The target was a bacterial tRNA-specific adenosine deaminase.

Target sequence: MRQIRPAAIIDRSRDRDFMREALTLAAQGAALGEVPVGAVLVHDGVIIGRGFNCPISTSDPSAHAEMVAIRAAAQAVDNYRLPGSTLYVTLEPCSMCAGLIVHSRVARVVYGALEPKAGIVQSQGQFFTQGFLNHRVLYEGGVLAEECGAVLTEFFRARRTKSPSP

Starting minibinder sequence: QAEERQAAIDKGFREIGKVLKKLNKKDGLEAYIEANRKYEKEFEKMSPEEIKKFAKEIVKEMEEELKKQ

Modelled complex:
Amino acid sequence: MRQIRPAAIIDRSRDRDFMREALTLAAQGAALGEVPVGAVLVHDGVIIGRGFNCPISTSDPSAHAEMVAIRAAAQAVDNYRLPGSTLYVTLEPCSMCAGLIVHSRVARVVYGALEPKAGIVQSQGQFFTQGFLNHRVLYEGGVLAEECGAVLTEFFRARRTKSPSP
Amino acid sequence: QAEERQAAIDKGFREIGKVLKKLNKKDGLEAYIEANRKYEKEFEKMSPEEIKKFAKEIVKEMEEELKKQ
């Protein structure tokens, strides 16, 4: 029998640091007029993928921060499966990205702000606990939640003053 | 500036990692992490152009080492 690793221990000591990296990426998107969401994928303390929300800039409806970060990581390591990794994202994932997170075998997702309308991790559902999934994803919200939320609030507030419609 | 620099660093790790994967017969994740740990501090002190040149030199040296094996 192959040697079995001990049960994984969740190390939260770097969670705020990595969420701050994701916030830096969100700011890059905001500078381009994109809704400011950022993400990093981490394994063993190393960022292996980075992304920010960019569907307008890339004409790609799937170009959410999580999607971009996971694609970058998969290409960097020549594998679409990314076991043992933690995804940090500034906003609660939607159903599209939650599906990708499971499919790519990401071990843990950490998000900042809630997404009441489209967030599927705890707001509109409990996606990662569903019995039809073939991979368990650990998840935790609220890391730098106020800062992550403030970036979005300010972005949308600025947009309302540009084009007030009925 | 910082965005261009980080992109160059990430590309350097990808390119070095891909050759390390072949040279050491590691999986891609292990190779990428090894590339990061070996060169992170050097890249942090370089311009984007220096990072690109340095990574190319490292890849070339590793490819030649691979041929000798």
């Amino acid at each position: 029998m192959r040697q079995i690793r001990p049960a994984a221990i969740i190390d939260r000591s770097r969670d705020r640091d990595f969420m701050r990296e994701a916030l830096t990426l969100a700011a890059q998107g905001a500078a381009l007029g994109e809704v400011p969401v950022g993400a990093v994928l981490v394994h063993d303390g190393v960022i292996i993928g980075r992304g920010f929300n960019c569907p307008i800039s890339t004409s790609d409806p799937s170009a959410h921060a999580e999607m971009v970060a996971i694609r970058a990581a998969a290409q960097a390591v020549d594998n679409y499966r990314l076991p043992g990794s933690t995804l940090y994202v500034t906003l609660e994932p939607c159903s599209m990205c939650a599906g990708l997170i499971v499919h790519s075998r990401v071990a843990r997702v950490v998000y900042g702000a809630l997404e009441p309308k489209a967030g599927i991790v705890q707001s509109q559902g409990q996606f990662f606990t569903q019995g039809f999934l073939n991979h368990r994803v650990l998840y935790e919200g609220g890391v730098l939640a106020e800062e992550c939320g403030a970036v979005l609030t300010e972005f949308f507030r600025a947009r309302r003053t540009k084009s007030p419609s009925p | 500036q910082a965005e261009e620099r980080q992109a160059a660093i990430d590309k350097g790790f990808r390119e070095i990692g891909k050759v390390l994967k072949k040279l050491n017969k590691k999986d891609g994740l292990e190779a990428y992490i090894e590339a990061n740990r070996k060169y992170e501090k050097e890249f942090e002190k370089m311009s984007p152009e220096e990072i690109k040149k340095f990574a190319k030199e490292i890849v070339k040296e590793m490819e030649e080492e691979l041929k000798k094996q």

All structures and binding effects described here came from computation, and none was measured.

Design 1 combined two substitutions in the binder's second helix, isoleucine 33 to valine and lysine 45 to serine. Ile33 lay against target His43 and Val46, while Lys45 had no lasting contact with the target. With both made, binding would probably be about the same, and the starting design remained the running best. Val33 touched target Asp44 and Val46. Binder Leu29 exchanged target Ile48 for Leu82 and Pro83, and binder Lys21 lost its salt bridge to target Asp78. Ser45 stayed out of the interface, and the gains and losses elsewhere may have balanced.

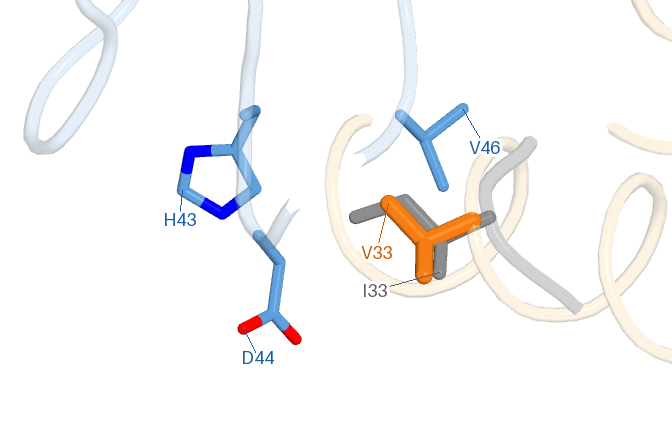
Isoleucine 33 to valine beside target His43, Asp44 and Val46, with the old side chain gray, the new one orange and target residues blue. Each close-up shows one of several predicted models, with close polar atoms joined by dashes; the text counts only contacts that most of the models share.

Design 2 changed asparagine 36 to isoleucine in the second helix, where Asn36 rested against target Val46. The variant was predicted to be affinity-lowering and was dropped. Ile36 still touched Val46, but binder Tyr32 no longer did, and binder Lys18 lost its hydrogen bond to the backbone of target Gln75 and its salt bridge to target Asp78. Although isoleucine is a natural hydrophobic partner for valine, its branching close to the backbone may have disturbed the seating of the binder.

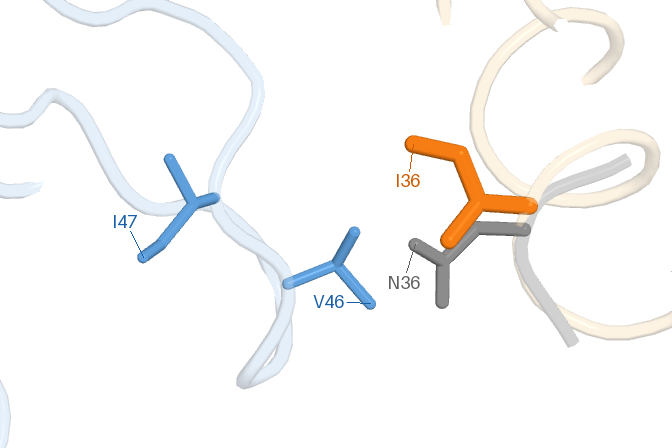
Asparagine 36 to isoleucine, with target Val46 and Ile47.

Design 3 changed the same neighbour of target Val46 from asparagine 36 to histidine. The computed verdict was a gain, and this became the running best. His36 kept the Val46 contact, and nothing shifted elsewhere, so the contacts alone did not explain the gain. A flat, polar ring may have covered the valine better than the small amide did, without the crowding suspected for isoleucine.

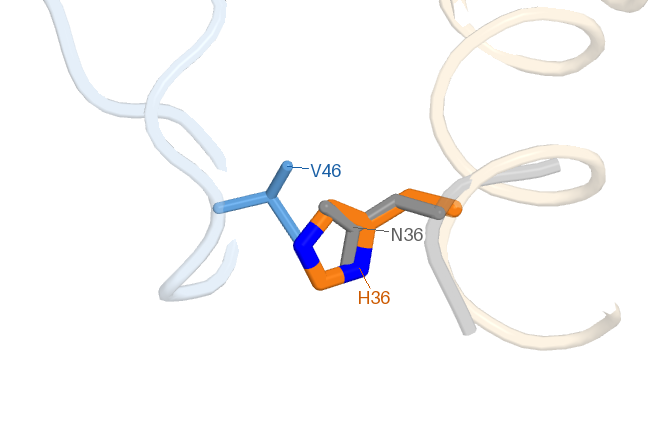
Asparagine 36 to histidine, with target Val46.

Design 4 made isoleucine 33 to valine on its own, replacing a side chain that met target His43 and Val46. Relative to the running best, the modelled interaction was neither clearly stronger nor weaker, and Ile33 was kept. Val33 reached only Val46. As in design 1, binder Leu29 traded target Ile48 for Leu82 and Pro83, and binder Lys21 lost its salt bridge to target Asp78. The Val46 contact was apparently enough at position 33.

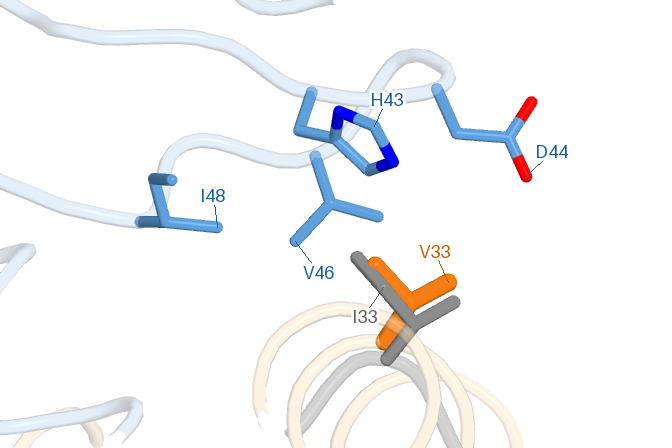
Isoleucine 33 to valine, with target His43, Asp44, Val46 and Ile48.

Design 5 changed aspartate 10 to tyrosine in the first helix, where Asp10 formed a salt bridge with target Arg50. Predicted affinity after the substitution was greatly reduced, and it was discarded. Tyr10 lay against target Ile48, Ala72 and Ala76 and hydrogen-bonded to the backbones of Ile48 and Ala72. However, the salt bridge was gone, as was the hydrogen bond from binder Lys18 to target Gln75. The new contacts seemingly could not compensate for replacing a compact charged partner of Arg50 with a bulky neutral ring.

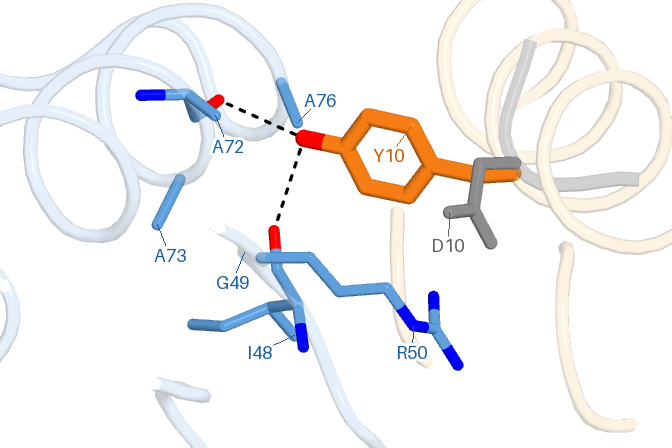
Aspartate 10 to tyrosine, with target Ile48, Gly49, Arg50, Ala72, Ala73 and Ala76.

Design 6 changed lysine 21 to arginine in the first helix. Lys21 formed a salt bridge with Asp78 in a target loop. With this substitution, binding would probably be little affected, so the running best stood. Arg21 made the same salt bridge, suggesting that either long, positively charged side chain could serve the aspartate.

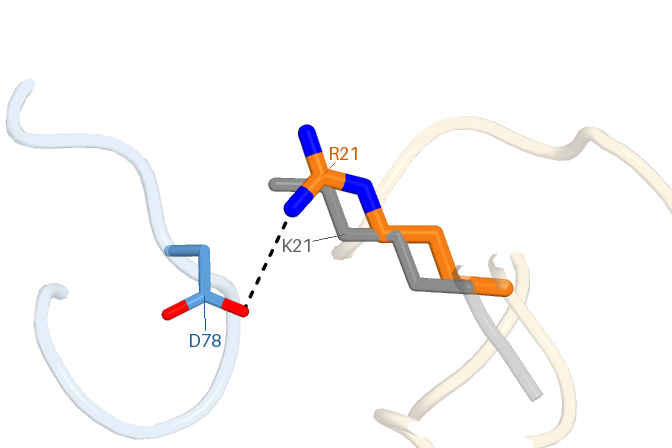
Lysine 21 to arginine, with target Asp78.

Design 7 paired glutamate 3 to alanine with leucine 29 to isoleucine. Glu3, in the first helix, touched target Gln28, and Leu29, in the second, sat against target His43, Ile48 and Val77. The variant was predicted to be affinity-enhancing, and both substitutions entered the running best. Ala3 only grazed Gln28. Ile29 retained His43 and Val77 and exchanged Ile48 for target Leu82, while binder Lys21 lost its salt bridge to target Asp78. Isoleucine may have fitted this largely hydrophobic patch better, or removing the glutamate may have helped, but neither substitution was tested alone.

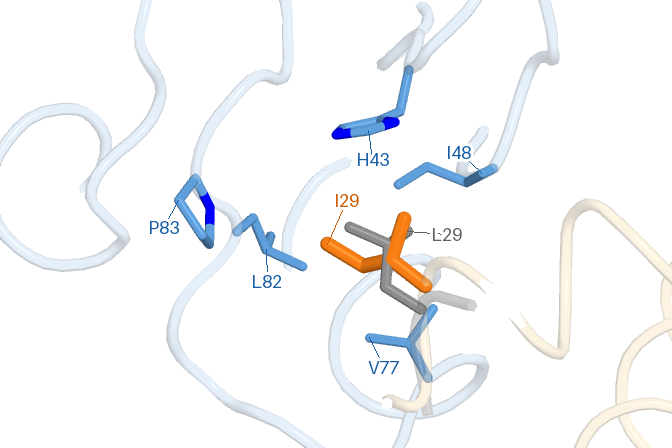
Leucine 29 to isoleucine, with target His43, Ile48, Val77, Leu82 and Pro83.

Design 8 changed lysine 18 to arginine in the first helix. Lys18 hydrogen-bonded to the backbone of target Gln75 and formed a salt bridge with target Asp78. The computed verdict was neutral, and the lysine stayed. Arg18 kept the hydrogen bond but not the salt bridge, while binder Lys21 regained its own bridge to Asp78. The aspartate thus still had a positive partner, which may explain why so little changed.

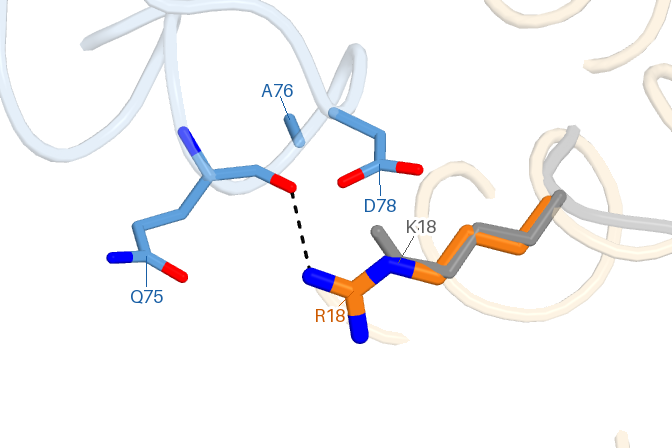
Lysine 18 to arginine, with target Gln75, Ala76 and Asp78.

Design 9 changed glutamine 6 to aspartate in the first helix, where Gln6 lay against target Arg50. Relative to the running best, the modelled interaction became much weaker, and the substitution was rejected. Asp6 made only marginal contact with Arg50, and binder Lys18 lost its salt bridge to target Asp78. A negative charge near an arginine can be favorable, but the shorter side chain formed no salt bridge and probably gave up the close fit of glutamine.

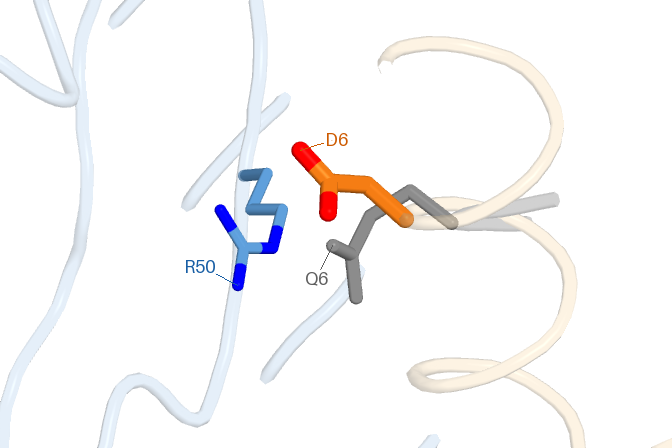
Glutamine 6 to aspartate, with target Arg50.

Design 10 returned to isoleucine 33 to valine, now with Ala3 and Ile29 in the binder. Ile33 still met target His43 and Val46. Predicted affinity was essentially unchanged, and the running best was retained. Val33 held Val46 and lost His43, with no rearrangement elsewhere. This again suggested that the extra methyl group of isoleucine contributed little.

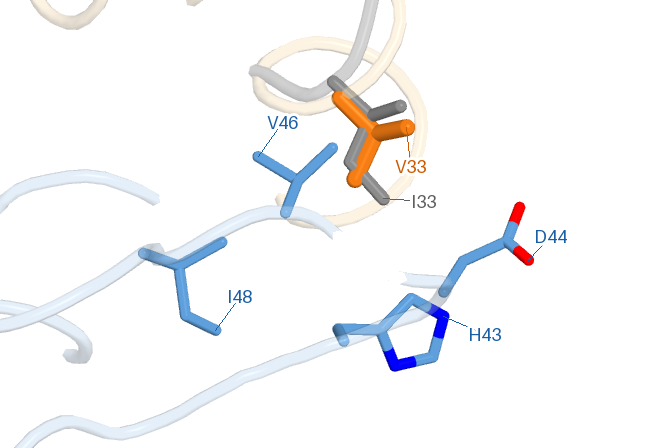
Isoleucine 33 to valine, with target His43, Asp44, Val46 and Ile48.

Design 11 changed alanine 3 to arginine near the binder's N-terminus, where Ala3 hardly reached target Gln28. If this substitution were made, binding would probably stay much as it was, so Ala3 was kept. Arg3 restored a fuller contact with Gln28. That contact appeared to be worth little, perhaps because any benefit was offset by the cost of ordering a long, flexible side chain.

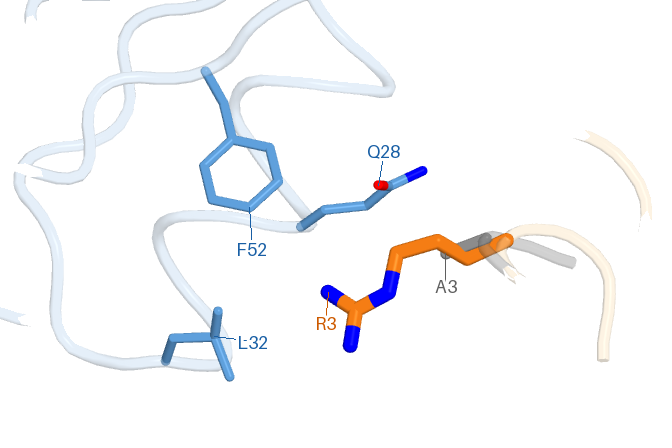
Alanine 3 to arginine, with target Gln28, Leu32 and Phe52.

Design 12 changed arginine 14 to alanine in the first helix, where Arg14 rested on Ala76 in a target helix. The variant was classed as affinity-enhancing in the predictions and became the running best. Ala14 preserved the Ala76 contact. Binder Lys18 now also touched Ala76 but gave up its salt bridge to target Asp78, while binder Lys21 formed both a salt bridge to Asp78 and a hydrogen bond to its backbone. A small, helix-favoring residue may have let the two helices settle together and repositioned the lysines.

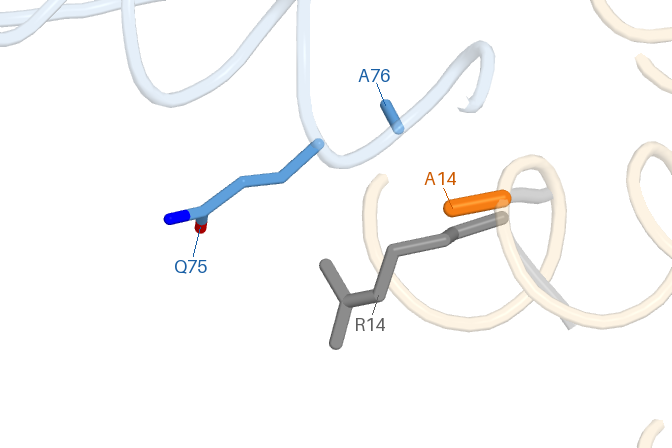
Arginine 14 to alanine, with target Gln75 and Ala76.

Design 13 changed aspartate 10 to glutamate, lengthening the binder's salt-bridge partner for target Arg50. The computed verdict was a loss, and Asp10 was retained. Glu10 kept the salt bridge and also lay against Arg50, but binder Lys18 lost its contacts with target Gln75 and Ala76, and binder Tyr32 lost target Val46. The extra methylene may have displaced the binder. Together with the tyrosine variant, this suggested that size mattered here as well as charge.

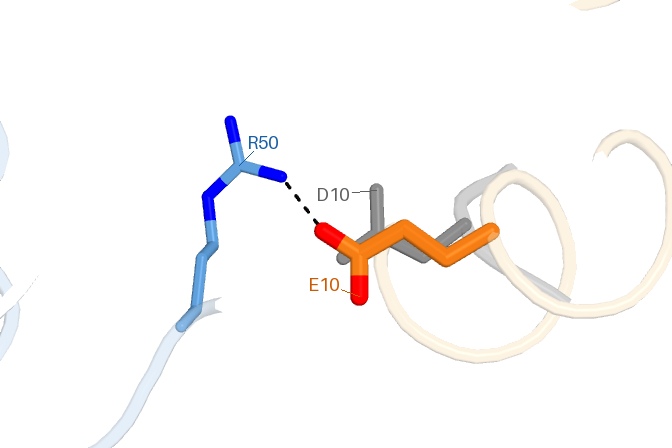
Aspartate 10 to glutamate, with target Arg50.

Design 14 changed lysine 11 to glutamate in the first helix, at a position with no persistent target contact. Relative to the running best, the charge reversal left the predicted interaction about as strong, and it was not adopted. Glu11 also stayed clear of the target, which probably explained the tolerance.

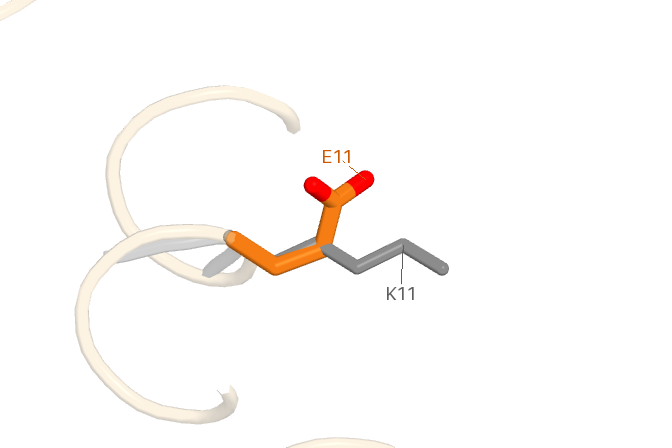
Lysine 11 to glutamate, with no target residue close enough to be drawn.

Design 15 changed glutamate 30 to serine in the second helix. Glu30 did not consistently engage the target. Expected affinity after the substitution was about the same, and the running best did not change. Ser30 likewise found no partner, so this position seemed to lie outside the binding surface despite adjoining binder Ile29.

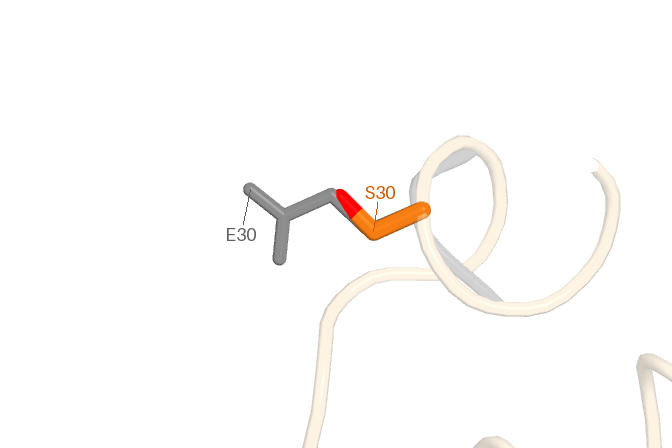
Glutamate 30 to serine, with no target residue close enough to be drawn.

Design 16 changed glutamine 6 to phenylalanine, replacing the amide that lay against target Arg50. With this substitution, binding would probably be severely compromised, and Gln6 was kept. Phe6 still touched Arg50, so the contacts did not account for the loss. Since aspartate had also fared much worse, the site may have needed the combination of length and neutral polarity that glutamine offered.

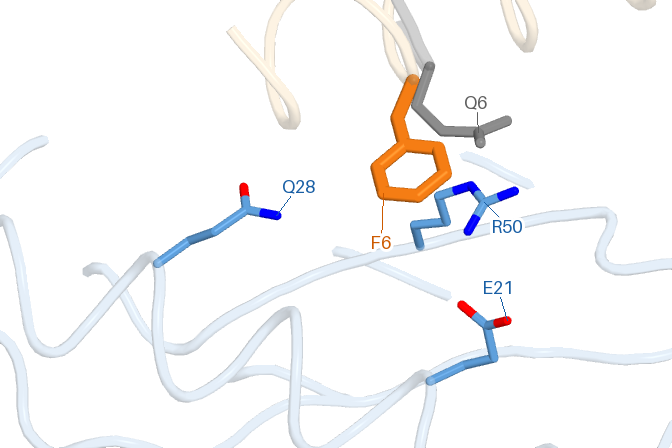
Glutamine 6 to phenylalanine, with target Glu21, Gln28 and Arg50.

The best design overall was design 12, which carried glutamate 3 to alanine, arginine 14 to alanine, leucine 29 to isoleucine and asparagine 36 to histidine. It was predicted to bind far better than the starting design, and its interface was modelled with confidence.

Final minibinder sequence: QAAERQAAIDKGFAEIGKVLKKLNKKDGIEAYIEAHRKYEKEFEKMSPEEIKKFAKEIVKEMEEELKKQ

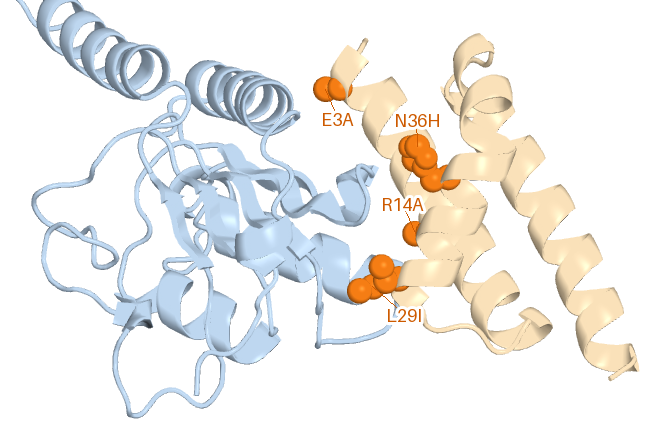
The final complex, with the target pale blue, the binder pale orange and side chains that differ from the start shown as orange spheres.

On the binder's first helix, the predictions favored Gln6 and the short, acidic Asp10 against target Arg50, and a small side chain at position 14 against target Ala76. They supported long basic residues at positions 18 and 21 for the target's Gln75 backbone and Asp78, with lysine and arginine about equal. On the second helix, they favored a hydrophobic face: Ile29 against target His43, Val77 and Leu82 (though it was introduced only together with Ala3), the never-varied Tyr32 across target Val46, Ile48, Ala76 and Val77, and isoleucine or valine at position 33 against target Val46. Histidine was preferred at position 36, also beside Val46. Binder positions 11, 30 and 45 tolerated the substitutions tried, and position 3 accepted alanine or arginine. The predictions argued most strongly against aspartate or phenylalanine at position 6 and tyrosine at position 10, and also against glutamate at 10 and isoleucine at 36.